# Substitutions at the interface of a minibinder with CueR

## The starting design

The starting design was a helical minibinder of 94 residues directed against CueR, an HTH-type transcriptional regulator from Gammaproteobacteria. All structures and effects described here came from computation, and none was measured experimentally.

Target sequence: MAKQTYSISDLANELDITTRAIRFYEEQGMLTPTRRGQERIYSGKDRVALKLILRGKRIGFSLAECKTLIELYDPKAGNQKQLNIMLQMIAERRQQLEQQLLDIQQMQLELDTAEERCRTALENTLAKQAAS

Starting binder sequence: PITKEQPYELMGEYFDQLDAVVAEYRRKLREAAHHGLPGNIEDALEAIRQMRPIHRRFMAKLRAGGVGEQHLAFFDLLFKGWVKNVIEEWRASQ

Structure prediction before any mutation:
């Protein structure tokens, strides 16, 4: 089975980002397309790196942090000091996200309470109808 | 042992599976909005329930392949980002 490759337009359309953004990430050393003539050919690895960048940004990582995160999943990446800095960054973002998830749990509790009130009101309405 | 390219293939499949769940959830939000309705929290919760086993299987495969704890911690963090994305989109639809 042939190895999947992508044009810049393929990636821009799939990920709903501009070709300018993709070129910018390449310029930052985060993507490593090959060339076929003047055309940039992106690999499956580049597509995954792009998705990683977009998801890292969504959870609050800066561009520089995203670059380091891309290097983190390479077994040859980083020395011990760099990896410890990355672990601290991950711990800080985990704490932020954990606080947000606690708010979601509270929302679920509030919705359960509202649902119970609705069920009770419906049961009361049905009981009144049956008593008639 | 995992080869250098296997983590990218596993990660790509993982991202695609999670993105498909979020895409289906977004479709339900667009349908509700087309009818002038807010997003249903039960759809958001169902999307999250569908994403959890996808994440669990991915993490199990990485562990079986000998992936280090720092990489595993990173993917746990990314998964929380998908959950946050679903919830933020639900909130925005209110």

The binder lay against CueR mainly through its first and third helices. On helix 1, Y8, M11 and F15 covered a patch around target V48 and Y73, while D16 and D19 paired with basic side chains. On helix 3, F74 and L77 sat among largely hydrophobic target residues, and the later turns reached target R55 and R58.

## D to E at position 19 and L to A at position 77

Binder D19 formed salt bridges with target K51 and R55, and binder L77 nestled among target I59, F61, I90, R93, R94 and L97. With both replaced, the candidate was predicted to bind far more weakly than the start. No reliable bound arrangement emerged. Shortening the leucine plausibly removed hydrophobic packing, although the longer acid may also have contributed.

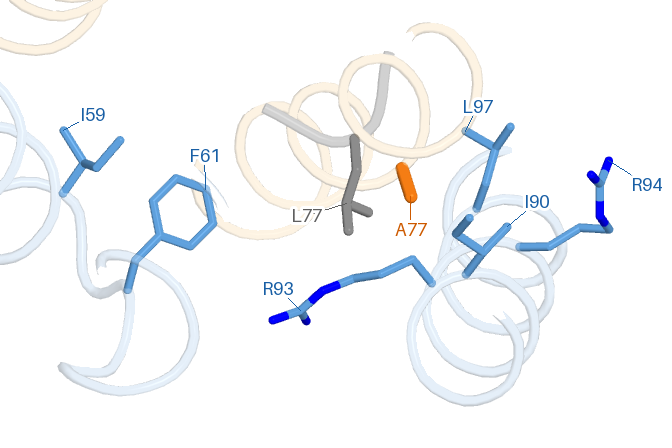
L to A at position 77 beside target I59, F61, I90 and L97, with the old side chain gray, the new one orange and target residues blue. These views use one predicted model apiece and draw its polar contacts as dashes; the text counts only contacts that most of the models share.

## P to L at position 7

P7, in binder helix 1, had no consistent contact with CueR. The leucine candidate was predicted to bind far more tightly and became the best design so far. L7 rested against target Y73, which also gained contacts with binder I2, K4 and V67 while losing those with Y8 and M11. Leucine probably supplied a nonpolar surface for the ring, and removing proline may have steadied the helix.

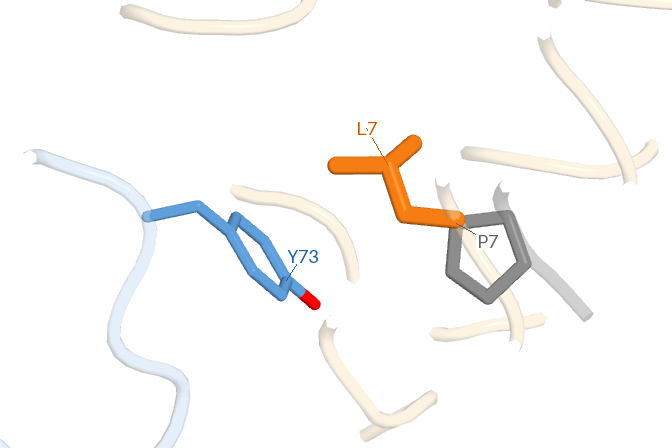
P to L at position 7, with target Y73.

## H to L at position 71

On helix 3, binder H71 also leaned on target Y73. Tighter binding was predicted with leucine, and this substitution was carried forward alongside L7. The new side chain kept the same partner, so the likely advantage was a better match between a wholly nonpolar residue and its hydrophobic surroundings.

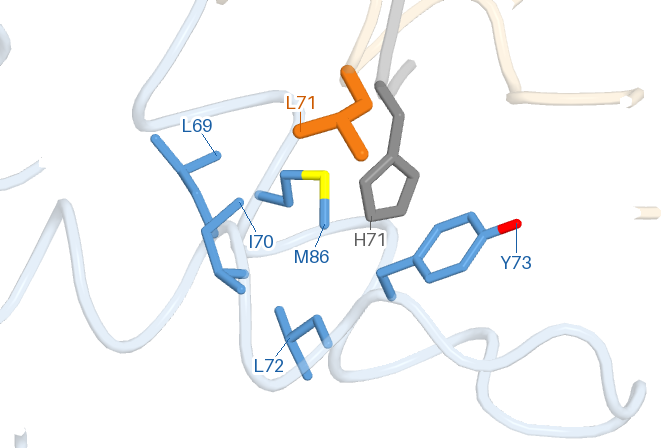
H to L at position 71, with target L69, I70, L72, Y73 and M86.

## F to Y at position 15

Binder F15 lay against target V48, K51 and L52. Tyrosine gave a candidate predicted to bind much more weakly than the best design so far. Its neighbours were unchanged, so the contacts did not explain the loss. The added hydroxyl may have been buried without a hydrogen-bonding partner.

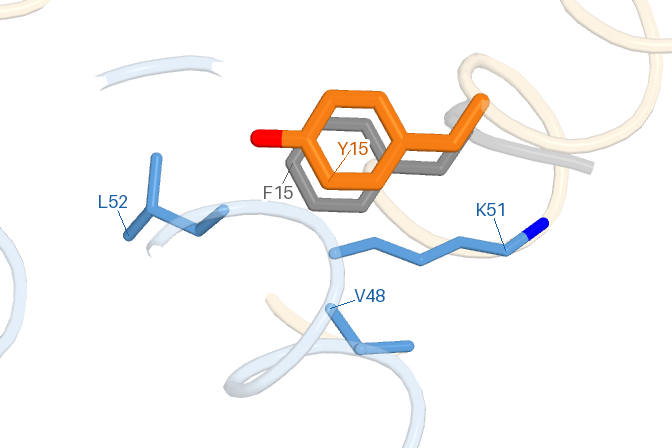
F to Y at position 15, with target V48, K51 and L52.

## Y to W at position 8

Y8, on binder helix 1, touched target K45, V48, A49 and I70. Predicted binding was essentially unchanged by tryptophan, and tyrosine was retained. W8 met the same four residues, suggesting that either aromatic ring could cover this patch.

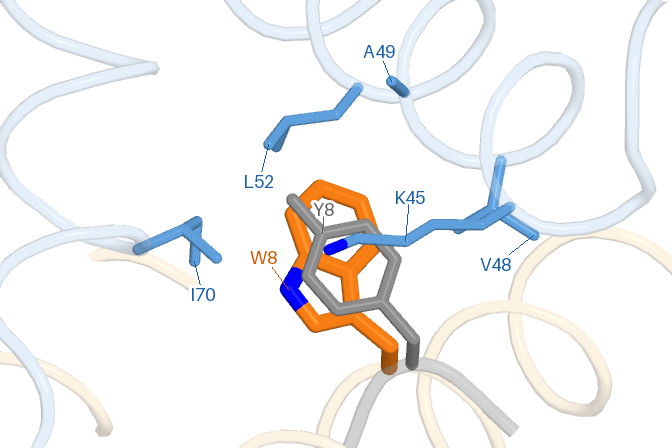
Y to W at position 8, with target K45, V48, A49 and I70.

## G to M at position 12 and V to S at position 67

In the binder, G12 of helix 1 grazed target V48, and the loop residue V67 rested on target Y73. Together, the substitutions were predicted to make the design bind far more weakly. M12 pressed against target V48, S67 scarcely reached target Y73, and binder P1 lost target P75. Crowding by methionine or loss of the valine's nonpolar surface could each have been responsible.

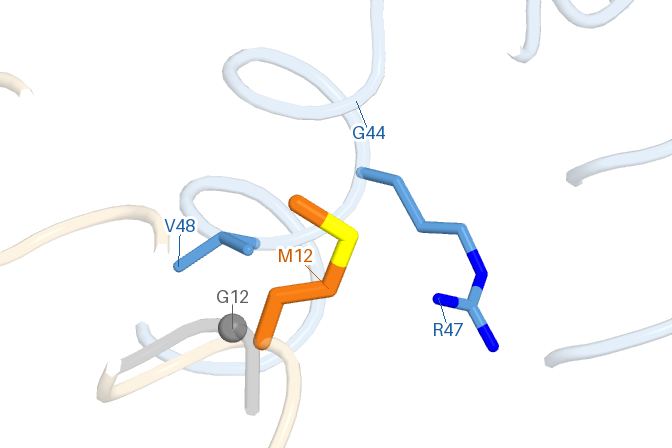
G to M at position 12, with target G44, R47 and V48.

## N to W at position 85

Late in helix 3, binder N85 lay against target R58 and hydrogen-bonded to it. The tryptophan candidate was predicted to bind about as tightly and was not adopted. Its ring contacted both target R55 and R58, so broader packing may have offset the lost hydrogen bond.

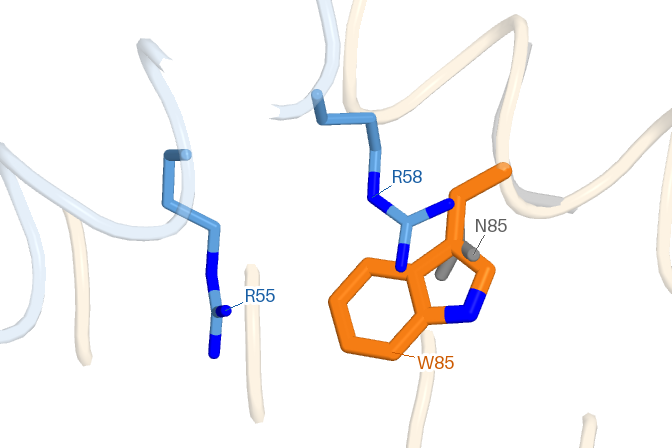
N to W at position 85, with target R55 and R58.

## L to H at position 77

In the best design so far, L77 touched target I59, F61 and L97. Much weaker binding was predicted with histidine. H77 left target I59 and F61 and lay against target I90, R94 and L97. The polar ring was probably a poor match for the hydrophobic site that leucine had occupied.

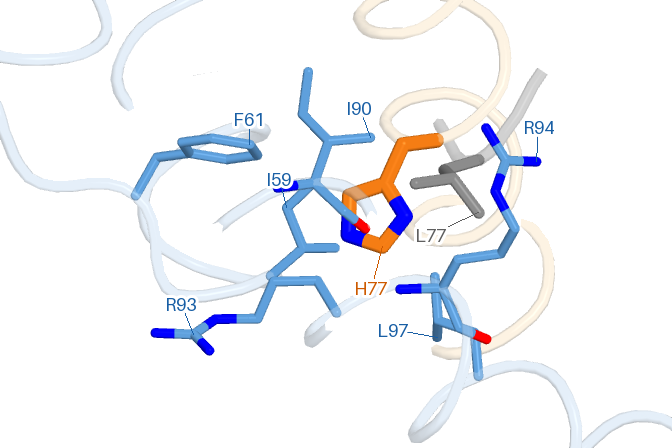
L to H at position 77, with target I59, F61, I90, R94 and L97.

## M to I at position 11 and W to H at position 90

Binder M11 contacted target V48 and I70, whereas W90, near the end of helix 3, had no stable partner at this stage. This candidate was predicted to bind more weakly. H90 reached target M107, but I11 kept only target V48, with which binder F15 lost contact. The shorter, branched isoleucine may have fitted less well, although neither substitution was examined alone.

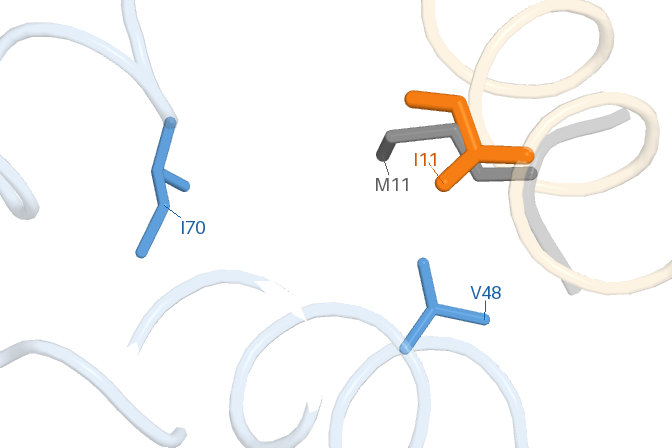
M to I at position 11, with target V48 and I70.

## Q to A at position 70 and W to D at position 82

Both positions lay on binder helix 3, where Q70 touched target L87 and W82 rested on target R55. The candidate was predicted to bind more tightly and became the best design so far, with L7 and L71 retained.

The binder shifted on CueR. A70 settled against target Q82 and L83, and binder D82 formed salt bridges with target R55 and R58. Binder K4 and Y8 gained polar contacts with target E71, while helix 3 lost contacts with target L97 and L101. An acid plausibly suited the two arginines, and alanine may have allowed a closer approach, but their contributions were not separated.

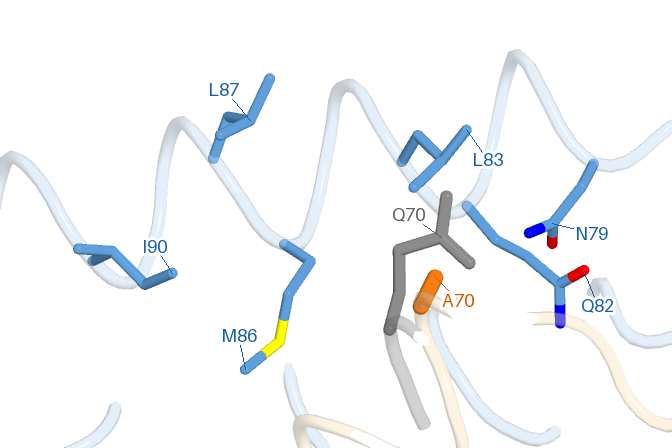
Q to A at position 70, with target Q82, L83 and L87.

## K to W at position 4 and D to W at position 16

On helix 1, binder K4 touched target Y73 and held target E71 through a salt bridge and a hydrogen bond to its backbone. Binder D16 paired with target R47 and K51. With two tryptophans, the design was predicted to bind far more weakly. The binder moved, leaving W4 against target I70 and Y73 and W16 only brushing its former partners. Losing charge pairs at both sites, or accommodating two bulky rings, could account for the decline.

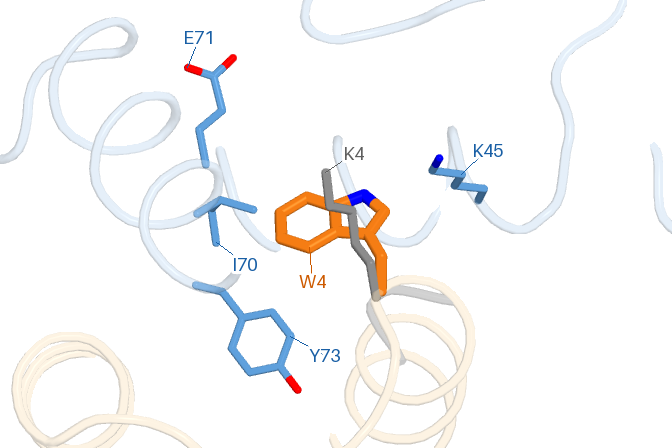
K to W at position 4, with target K45, I70, E71 and Y73 and the old binder overlaid on the new pose.

## D to N at position 16

Besides bridging target R47 and K51, binder D16 lay near the like charge of target E14. Asparagine made no appreciable difference to predicted binding, so aspartate stayed. N16 hydrogen-bonded to both basic residues, and relief from repulsion may have balanced the lost salt bridges.

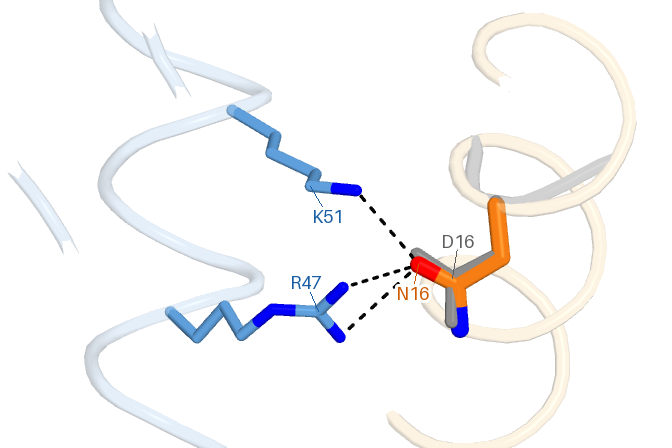
D to N at position 16, with target R47 and K51.

## I to Y at position 2

I2, in the binder's opening loop, hydrogen-bonded through its backbone to target Y73. Binding was predicted to be much the same with tyrosine, which was not kept. The bond persisted, as might be expected of an interaction that did not involve the binder's side chain.

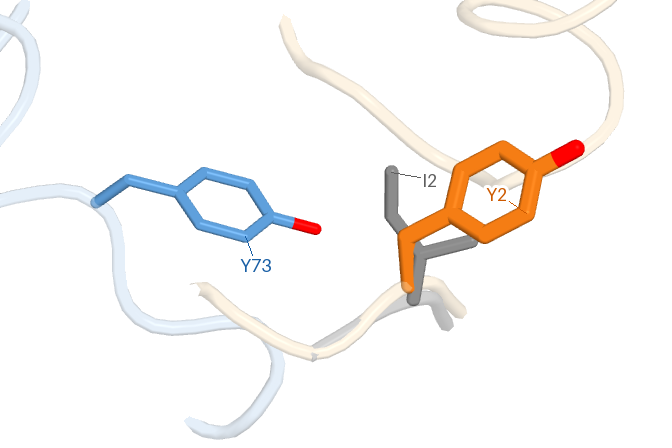
I to Y at position 2, with target Y73.

## D to E at position 16

This substitution lengthened binder D16, the partner of target R47 and K51, by one methylene group. The candidate was predicted to bind about equally well and was set aside. E16 bridged only target R47 but no longer lay close to target E14, two changes that may have cancelled.

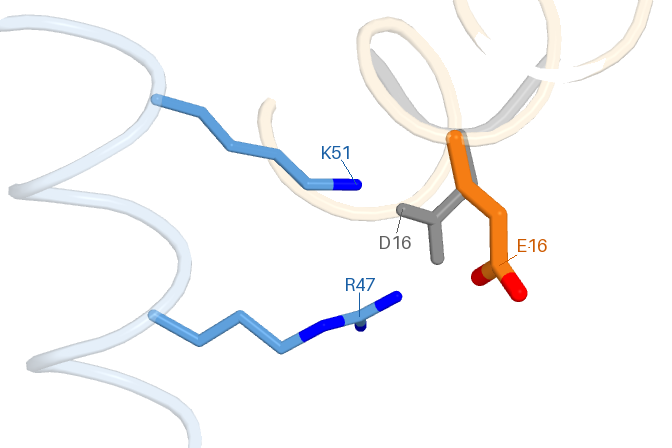
D to E at position 16, with target R47 and K51.

## E to D at position 5 and D to E at position 16

On binder helix 1, E5 had no regular partner, while D16 paired with target R47 and K51. Exchanging the acids left predicted binding about level, and neither change was retained. D5 gained a salt bridge with target K45, whereas E16 hardly reached either basic neighbour. A gain at one site may have compensated for a loss at the other.

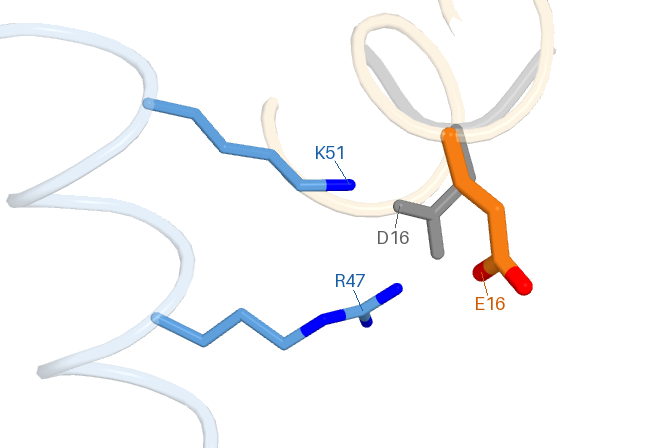
D to E at position 16 in the double substitution, with target R47 and K51.

## D to E at position 82

Binder D82 lay against target R55 and formed salt bridges with it and target R58. No clear change in binding was predicted for glutamate, and aspartate remained. E82 preserved both bridges, suggesting that either length of acid could serve this pair of flexible arginines.

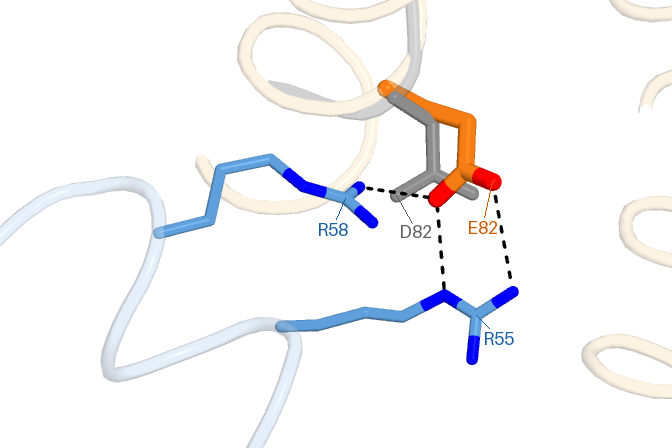
D to E at position 82, with target R55 and R58.

## A to R at position 70 and D to N at position 82

Binder A70 sat against target Q82 and L83, and binder D82 bridged target R55 and R58. Replacing both produced a candidate predicted to bind much more weakly. The binder shifted, with R70 against target L83 and L87 and N82 hydrogen-bonded to the two arginines. Binder Y8 also lost its bond to target E71. Added bulk at position 70, lost charge at position 82, or both probably disfavored the previous arrangement.

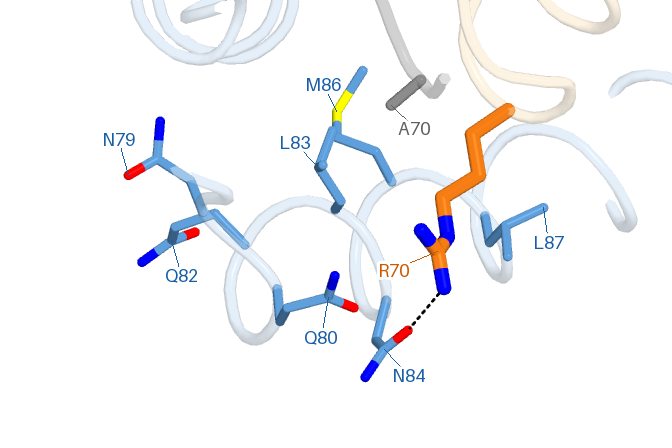
A to R at position 70, with target Q82, L83 and L87.

## E to Q at position 5

Binder E5 made no lasting contact with CueR. The glutamine candidate was predicted to bind comparably and was not carried forward. Q5 likewise found no steady partner, so the charge here appeared to matter little.

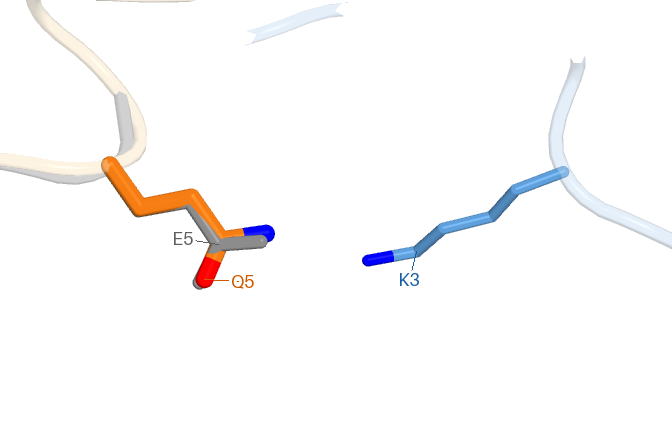
E to Q at position 5, with target K3.

## L to K at position 77

In the best design so far, L77 touched only target F61. With lysine, the design was predicted to bind more weakly. K77 still reached that ring, but binder F74 lost target I70 and M89, and binder M11 lost target L52. A charge beside this hydrophobic patch probably disturbed the surrounding packing.

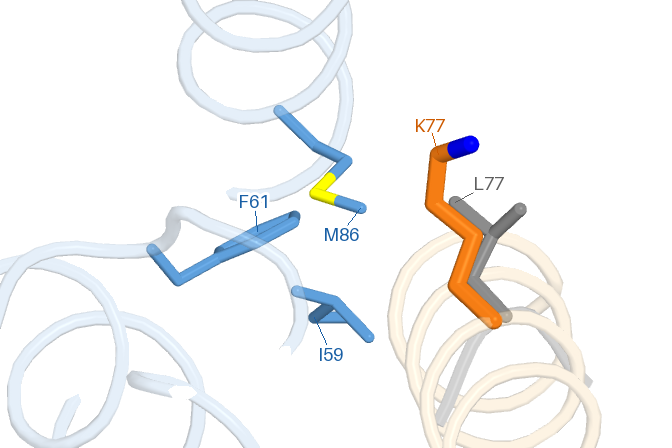
L to K at position 77, with target I59, F61 and M86.

## The final design

The best design overall carried P to L at position 7, Q to A at position 70, H to L at position 71 and W to D at position 82. It was predicted to bind far more tightly than the start, with a confidently modelled interface.

Final binder sequence: PITKEQLYELMGEYFDQLDAVVAEYRRKLREAAHHGLPGNIEDALEAIRQMRPIHRRFMAKLRAGGVGEALLAFFDLLFKGDVKNVIEEWRASQ

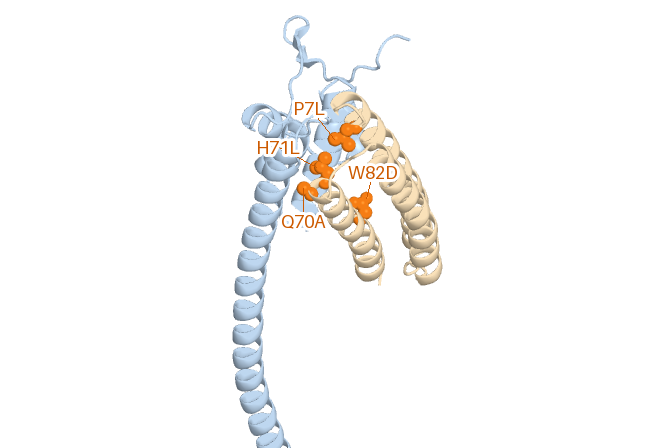
The final complex, with the target pale blue, the binder pale orange and the side chains that differ from the start as orange spheres.

The predictions favored a hydrophobic core built from two binder helices. Y8, M11 and F15 covered the surface around target V48, L52 and I70, while F74, L77 and L78 covered that around target I59 and F61. Binder L7, V67 and L71 surrounded target Y73. Single substitutions supported leucine at positions 7, 71 and 77 and phenylalanine at position 15, whereas position 8 accepted tyrosine or tryptophan.

Around this core, the favored design offered complementary charges: K4 for target E71, D19 for target K51 and R55, and an acid of either length at position 82 for target R55 and R58, together with a small residue at position 70. The evidence for these charges and for small size came from contacts and paired substitutions, and was therefore less certain. Binder position 16 accepted aspartate, glutamate or asparagine, and positions 2, 5 and 85 tolerated the changes tried.

The predictions argued against proline at binder position 7, a ring hydroxyl at 15, and polar or charged side chains at 77. They also disfavored, as pairs, tryptophans at 4 and 16, methionine at 12 with serine at 67, isoleucine at 11 with histidine at 90, glutamate at 19 with alanine at 77, and arginine at 70 with asparagine at 82.